The starting design is a 71-residue helical minibinder, set against a PadR N-terminal domain-containing transcription regulator from Lactobacillaceae. All structures here are computed, and every outcome is a prediction about binding rather than a measurement.

Target sequence: MAIQMSSELLDGCVLAVLDQEDYYGYALTQRIQATISVSESTLYPVLRRLKNNQFVTTYDQPYQGRNRRYYQITAQGRDELTRIRQDWVIFQANIDALLKER

Starting design: DVEYYMQFFNPRQRRMLREVLELLENGRGPAAYDDALQLLDEILDDGGNPTAMAFAFQIMRAIREQARRAQ

In silico complex, binder last:
């Protein structure tokens, strides 16, 4: 692993995925893992932090006699996602200014 | 050792984990894996003792590896 993800960026990645649609737990981890290299043991604490900060909520839905717990972005979560996206634009531009080949 | 790790789960989580283990022991394929993963999702979302959570993650990883091989 060469470049590490900050907790702010991990929060943003999870919120961005949930802004597109709701996911149940392990499906959400698989969706994120398709794009970035993170473990379940890293992602579940992120989900708990986002819930605790009221950026994400959960609801239960029956599926084939079993309970499925879905994660859903809140209005506060969308505000946080907007803020993270703005931070990322500035951060990315600053890093590009130093790392880009000429 | 399953019996050792049970003590670190609350009573509801113990019942859920026993069901996970029964699903895996009976070996019903993709549907059993999905059911087991849903129960583990709830345990991990609720959280708890770090030793219990580490054990639940181990089981989740094993199930996902077995499901991946079936593809």
């Amino acid at each position: 692993m060469a470049i590490q993800m900050s907790s702010e960026l991990l929060d943003g990645c999870v919120l961005a995925v949930l802004d597109q649609e709701d996911y149940y737990g392990y499906a959400l981890t698989q969706r994120i893992q398709a794009t970035i290299s993170v473990s379940e043991s890293t992602l579940y604490p992120v989900l708990r932090r986002l819930k605790n900060n009221q950026f994400v909520t959960t609801y239960d839905q029956p599926y084939q006699g079993r309970n499925r717990r879905y994660y859903q972005i809140t209005a506060q979560g969308r505000d946080e996602l907007t803020r993270i996206r703005q931070d990322w634009v500035i951060f990315q531009a600053n890093i590009d200014a130093l790392l880009k080949e000429r | 050792d399953v019996e050792y790790y049970m003590q670190f789960f609350n009573p509801r989580q113990r019942r859920m984990l026993r069901e996970v283990l029964e699903l895996l022991e009976n070996g019903r394929g993709p549907a059993a894996y999905d059911d087991a993963l849903q129960l583990l999702d709830e345990i991990l979302d609720d959280g708890g003792n770090p030793t219990a959570m580490a054990f639940a993650f181990q089981i989740m990883r094993a199930i996902r590896e077995q499901a991946r091989r079936a593809q």

The binder's helix 3 lies across the site, with D34, D35, E42, D45 and D46 pairing with the target's basic K51, R66, R68 and R69. Between them, binder L37, Q38 and D41 meet target Y26. Helix 4 lays F57 and M60 against target E40 and Y44, while E19 on helix 2 reaches target R66. Each trial changes the reference, the best design so far, which at first is this one.

## Trial 1: R64E

Problem: What does the charge reversal R64E do on helix 4?

Solution: It is predicted to be neutral, and the reference stays. Binder R64 forms a salt bridge with target E40 and hydrogen bonds with T29 and Q33. The glutamate faces a like charge in E40 but bonds to target Y26 and Q30, which may compensate.

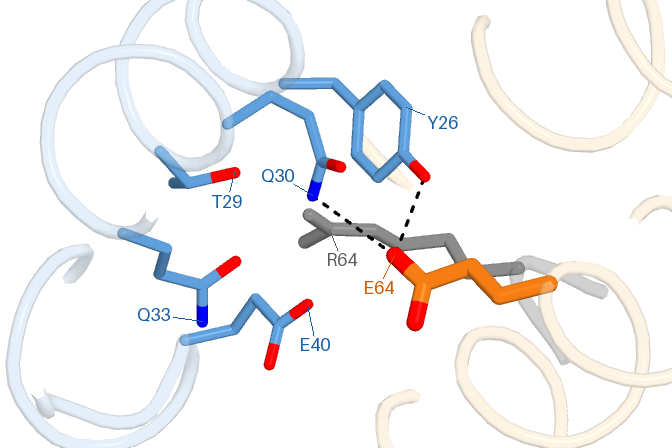
R64E near target Y26, Q33 and E40, with the old side chain gray, the new one orange and target residues blue. Here and below, any dashes link polar atoms that lie close in one sampled model; only those that persist from model to model count as bonds in the text.

## Trial 2: D41L, E42D, M60L

Problem: How does the design fare with D41L, E42D and M60L?

Solution: Predicted affinity falls sharply, and no reliable placement emerges. In the reference, binder D41 hydrogen-bonds to target Y44 and the Y26 backbone, which a leucine side chain cannot do. Binder E42 pairs with target R69 and M60 rests on target E40 and Y44, so shortening either could also contribute.

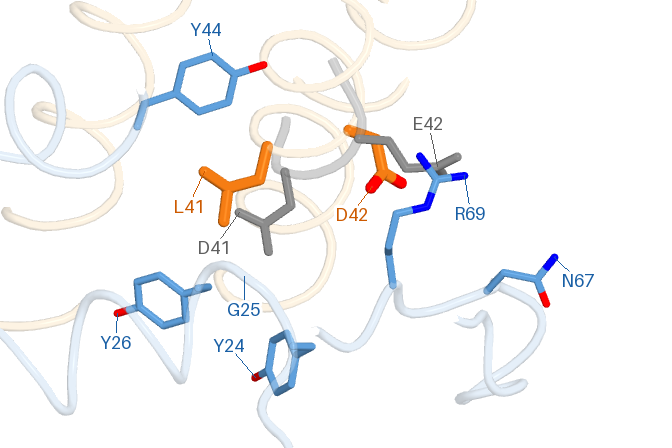
D41L and E42D with target Y26, Y44, N67 and R69.

## Trial 3: L44Y

Problem: What follows from L44Y on helix 3?

Solution: The variant is predicted to bind much more weakly, and its position is uncertain. The binder's L44 sits against the target's Y44. A larger, rigid ring with a hydroxyl may not fit where the leucine does.

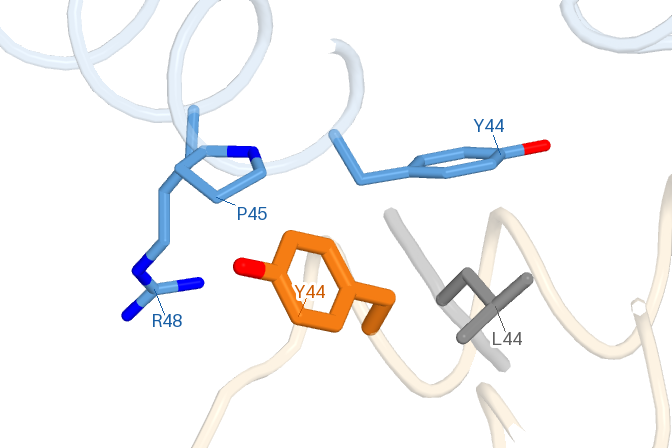
L44Y beside target Y44, P45 and R48.

## Trial 4: D45N

Problem: What happens when D45N turns an acid into an amide?

Solution: Predicted affinity decreases, with no dependable model of the complex. Binder D45 bridges target K51 and R69 and hydrogen-bonds to Y71. Asparagine is similar in shape but uncharged, suggesting that the charge matters.

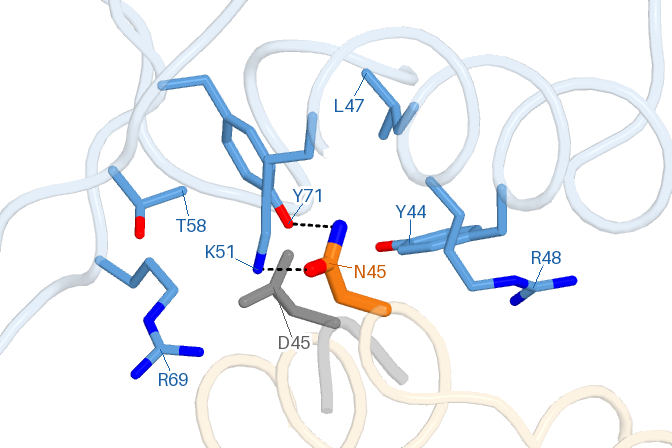
D45N among target R48, K51, R69 and Y71.

## Trial 5: D41N, E42K, R61S

Problem: What is the combined effect of D41N, E42K and R61S?

Solution: They are expected to hurt badly, and the binder's placement is unresolved. Binder D41 loses its charge beside target Y26 and Y44, and lysine replaces an acid paired with target R69, inviting repulsion. Binder R61 only grazes target E40 in the reference, making it a less likely cause.

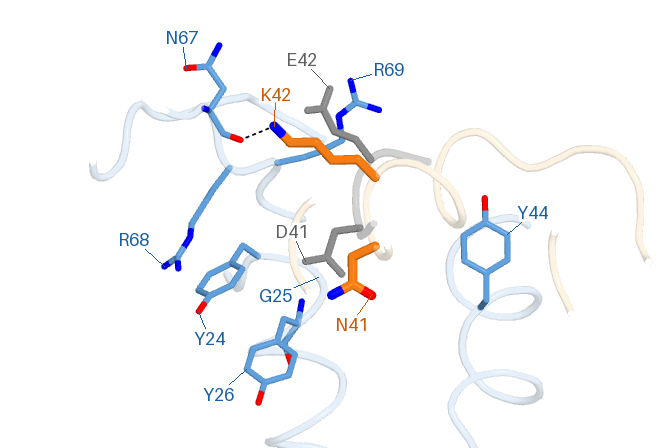
D41N and E42K near target Y26, Y44 and R69.

## Trial 6: D34N, Q38E, D46H

Problem: How does helix 3 respond to D34N, Q38E and D46H?

Solution: Predicted affinity is about unchanged, so the reference stays. The binder shifts, and position 34 leaves target Y26 and R68 for R69. Binder H46 loses the aspartate's links to target R48 and R69, but E38 now pairs with R69 and binder Y33 reaches target Y26 and T29. The gains may balance the losses.

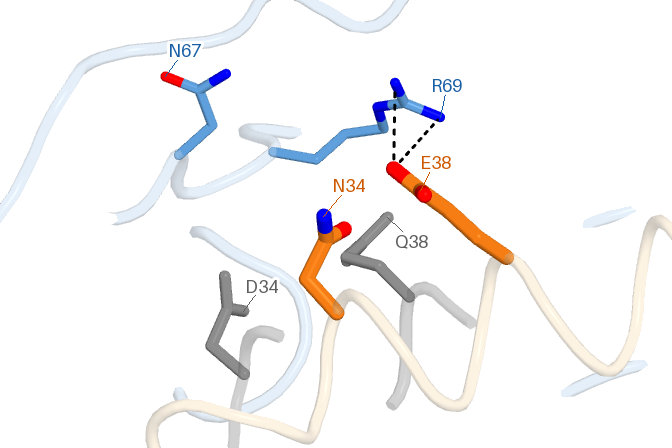
Q38E and D34N by target N67 and R69, with the old binder superimposed on the new pose.

## Trial 7: E19L

Problem: What does E19L do on helix 2?

Solution: Predicted affinity drops steeply, leaving no trustworthy pose. Binder E19 lies against target R66 and forms a salt bridge with it. Leucine offers only nonpolar contact, so the missing charge pair is a plausible cause.

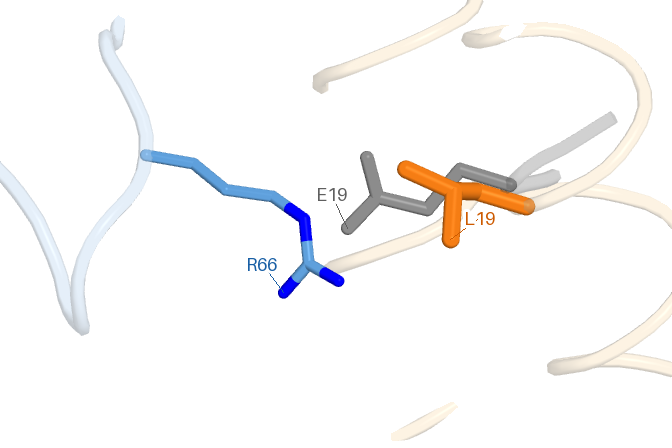
E19L next to target R66.

## Trial 8: E19R, D34P, F57Y

Problem: What comes of E19R, D34P and F57Y together?

Solution: The set is predicted to be strongly deleterious, and the binder cannot be placed reliably. Arginine would face target R66 with a like charge. Proline gives up binder D34's bonds to target Y26 and R68, and tyrosine adds a hydroxyl where binder F57 meets target E40, S41 and Y44. Any of these could be responsible.

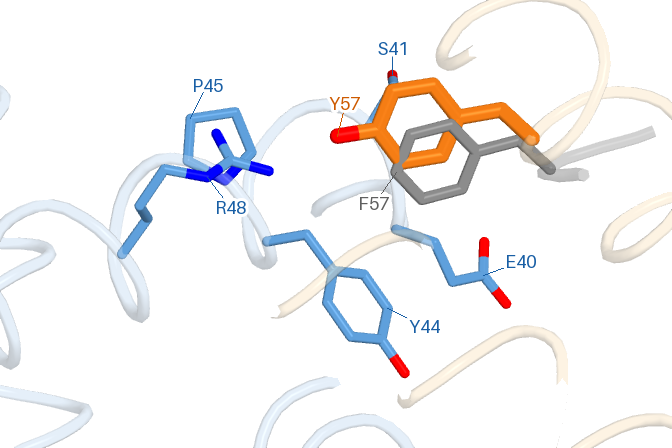
F57Y with target E40, S41 and Y44.

## Trial 9: Q38L

Problem: What is the effect of Q38L, midway along helix 3?

Solution: Predicted affinity rises, and this becomes the reference. Binder Q38 touches target Y24, Y26 and R68, and leucine keeps Y24 and R68. A nonpolar side chain may suit the tyrosine ring and the arginine's hydrocarbon stem. The contacts alone do not explain the gain, since binder D34 and E42 lose their salt bridges to target R68 and R69.

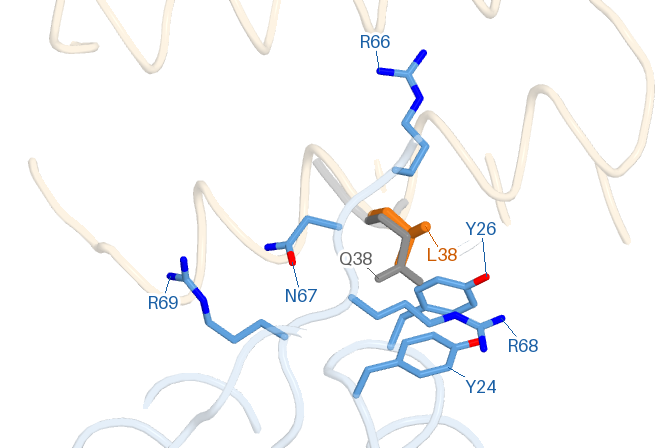
Q38L among target Y24, Y26 and R68.

## Trial 10: R15E, F57Y, R64K

Problem: With L38 in place, what do R15E, F57Y and R64K do?

Solution: The variant is predicted to bind more weakly. Binder position 15 has no lasting contact before or after, Y57 keeps target E40, S41 and Y44, and K64 keeps the arginine's partners, including target Q33 and E40. The contacts leave the decline unexplained.

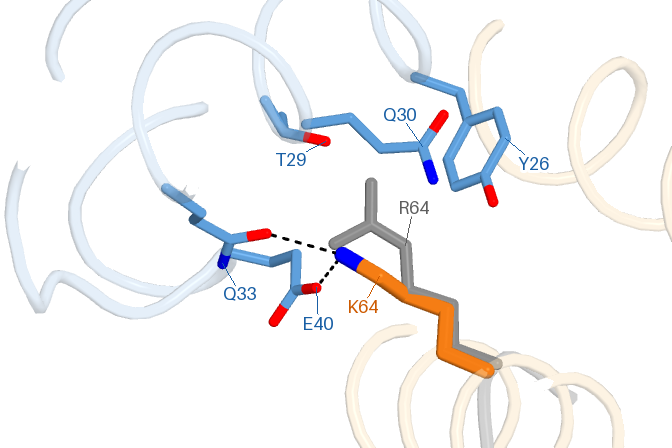
R64K near target Y26, Q33 and E40.

## Trial 11: L44F, D45L, F57L

Problem: How do L44F, D45L and F57L affect the design?

Solution: Predicted affinity decreases greatly, and the pose is in doubt. Binder positions 44 and 57 both adjoin target Y44, and one grows while the other shrinks. Leucine at 45 cannot replace the aspartate's bonds to target K51, R69 and Y71. The separate effects are unknown.

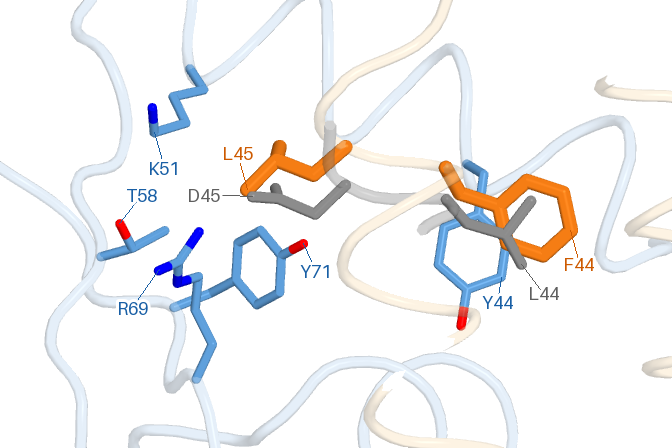
D45L and L44F with target Y44, K51, R69 and Y71.

## Trial 12: D45N

Problem: What does D45N do in the reference carrying L38?

Solution: It is predicted to be strongly deleterious. Binder N45 still hydrogen-bonds to target Y71, but the salt bridges to K51 and R69 vanish. The hydrogen bond is apparently no substitute for charge.

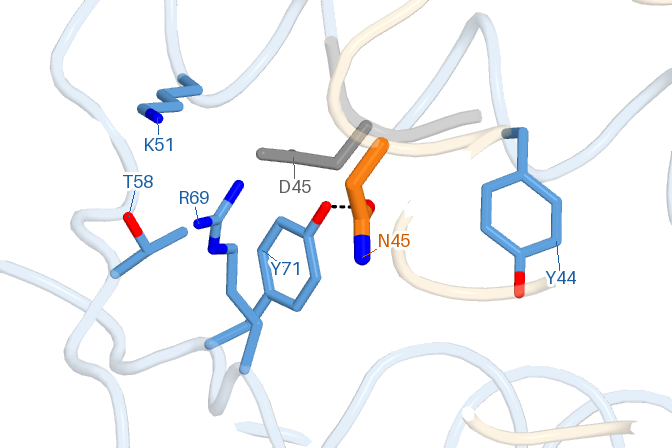
D45N beside target K51, R69 and Y71.

## Trial 13: D35P, L39Q, E42D

Problem: What results from D35P, L39Q and E42D?

Solution: Predicted affinity falls a long way. Binder P35 and Q39 touch target R66, but its salt bridges to binder D35 and E19 are gone. The shorter D42 loses the hydrogen bond to target N67. Proline may also strain helix 3, though no change is isolated.

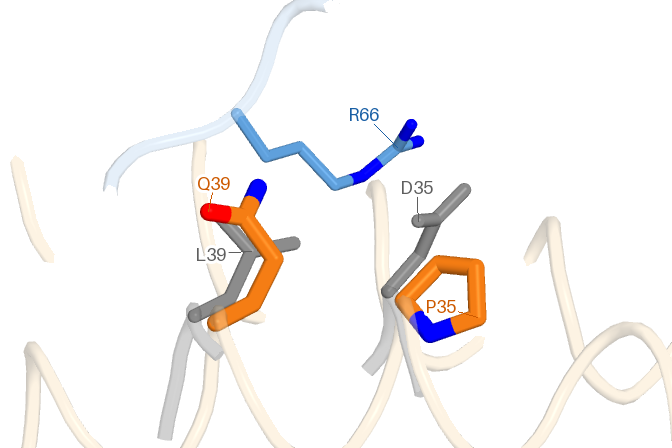
D35P and L39Q against target R66.

## Trial 14: F57K

Problem: What happens with F57K on helix 4?

Solution: The binder is predicted to bind far more weakly, with no settled position. Its F57 covers target E40, S41 and Y44. Lysine might pair with E40, but it lacks the broad nonpolar face that this patch seems to favor.

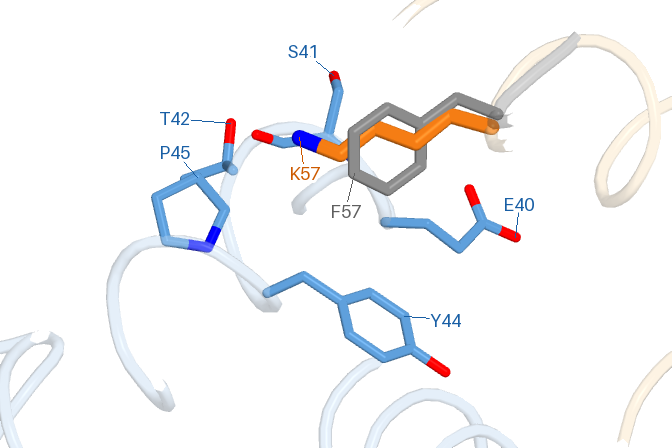
F57K near target E40, S41 and Y44, with the variant superimposed on the earlier design's pose.

## Trial 15: D34A, E42A, A56T

Problem: How does the design fare with D34A, E42A and A56T?

Solution: These changes are expected to hurt considerably. The alanines give up binder D34's light touch on target Y26 and E42's hydrogen bond to target N67, while position 56 stays clear of the target. Binder D46 also loses its bridge to target R69. Weaker attraction to this basic region may contribute.

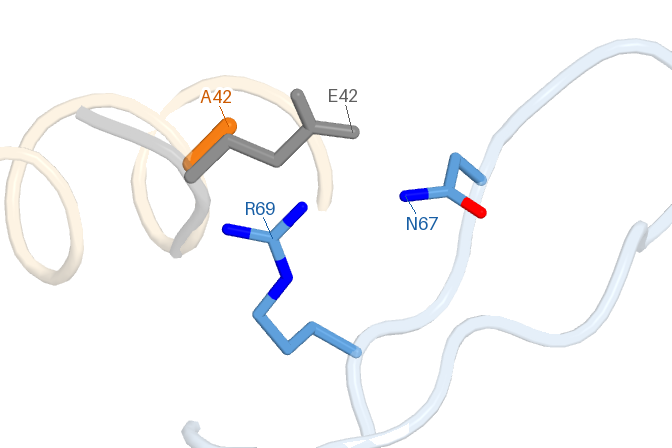
E42A near target N67 and R69.

## Trial 16: D45T

Problem: What does the small polar side chain of D45T do?

Solution: Predicted affinity falls. Like asparagine, binder T45 hydrogen-bonds to target Y71 but loses the bridges to K51 and R69, again pointing to the value of an acid here.

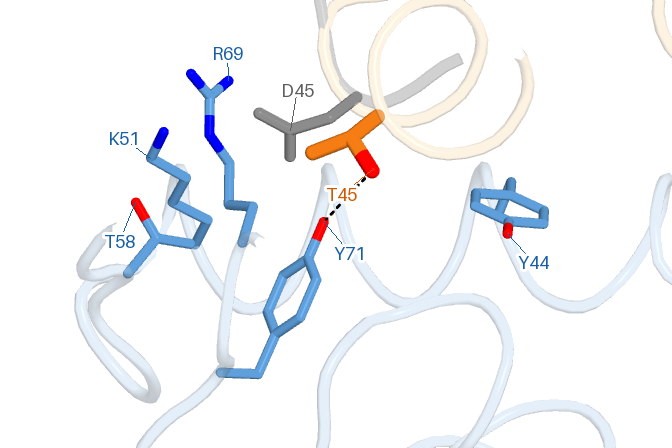
D45T with target K51, R69 and Y71.

## Trial 17: E19Y, L39Y, E42N

Problem: What follows from E19Y, L39Y and E42N?

Solution: Predicted affinity decreases markedly. Binder Y19 trades a salt bridge with target R66 for a hydrogen bond, Y39 leans on that arginine, and N42 loses the bond to target N67. The added rings apparently do not make up for what is removed.

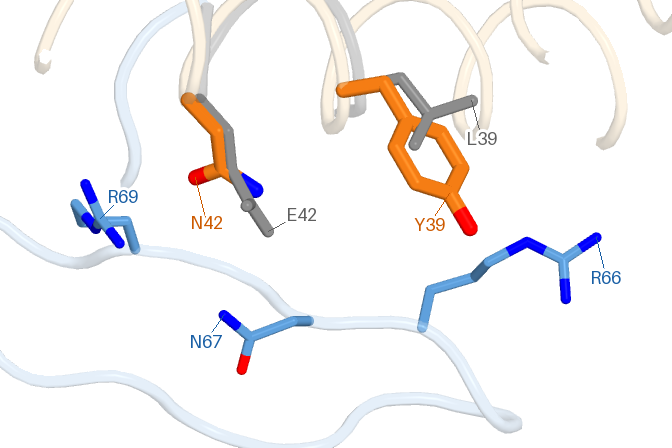
E42N and L39Y near target R66, N67 and R69.

## Trial 18: R64K

Problem: What does R64K do by itself?

Solution: It is predicted to be neutral, and the reference stays. Binder K64 keeps the bonds to target Q33 and E40, losing only contact with Y26. This suggests that trial 10's decline involves R15E or F57Y.

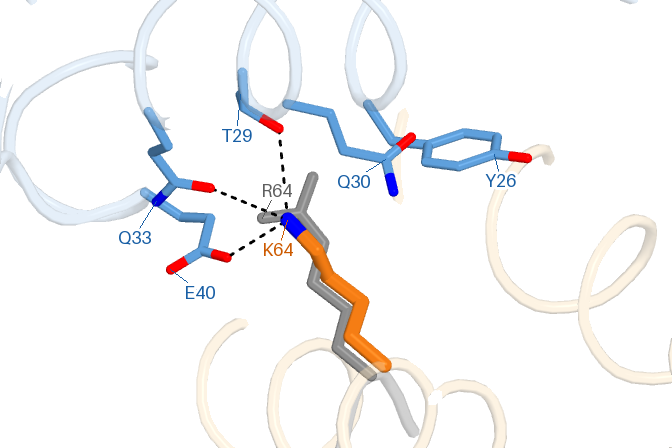
R64K beside target Y26, Q33 and E40.

## Trial 19: D35N, E42L, R64E

Problem: What is the effect of D35N, E42L and R64E together?

Solution: Predicted affinity increases greatly, and this becomes the reference. Locally the changes look costly: binder N35 loses the bridge to target R66, L42 loses the bond to target N67, and E64 keeps target Q33 but faces a like charge in E40. However, the binder shifts. Its L37 leaves target Y26 and L38 leaves target Y24 and R68, while binder P30 and Y33 settle on Y26 and L23 reaches R66. The new fit may explain the gain, but no single change can be credited, and R64E alone is predicted to be neutral in the starting design.

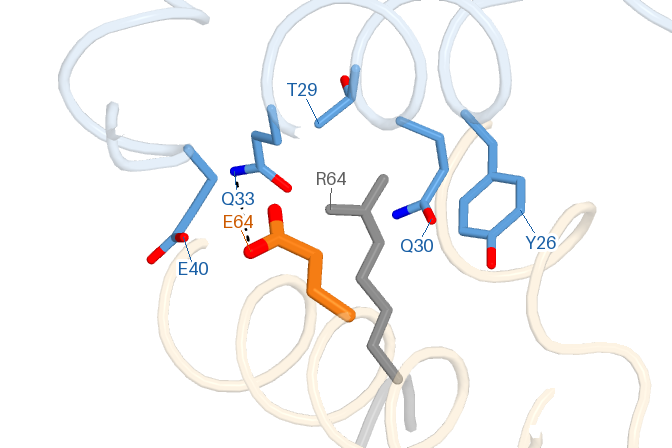
R64E near target Y26, Q33 and E40.

## What the target wants

The best design overall carries D35N, Q38L, E42L and R64E. It is predicted to bind much more tightly than the starting design, and its interface is modelled with confidence.

Final design: DVEYYMQFFNPRQRRMLREVLELLENGRGPAAYDNALLLLDLILDDGGNPTAMAFAFQIMRAIEEQARRAQ

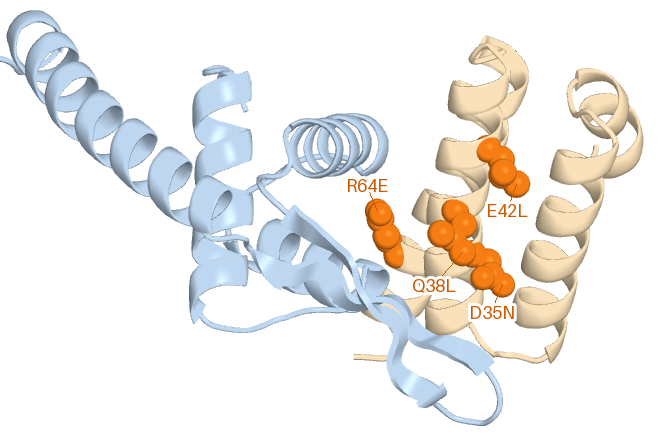
The whole final complex, with the target pale blue, the binder pale orange and side chains that differ from the start as orange spheres.

The predictions favor nonpolar packing around the target's tyrosines. In the final pose, binder L40, L44, M53 and F57 surround target Y44, while P30 and Y33 cover target Y26. Leucine is favored over glutamine at binder position 38, where it ends up against target R69.

They also favor acids facing the target's basic residues. Binder E19 pairs with target R66, and D45, first paired with target K51 and R69, ends up with R48. Binder D41 bridges target R48 and K51 and hydrogen-bonds to Y44, though it is never changed alone. Position 64 is tolerant, taking arginine, lysine or glutamate, and the acids at 35 and 42 are dispensable in the final combination.

The clearest things to avoid, by these predictions, are removing the charge at binder position 19 or 45, enlarging L44 to tyrosine, and replacing the F57 ring with lysine.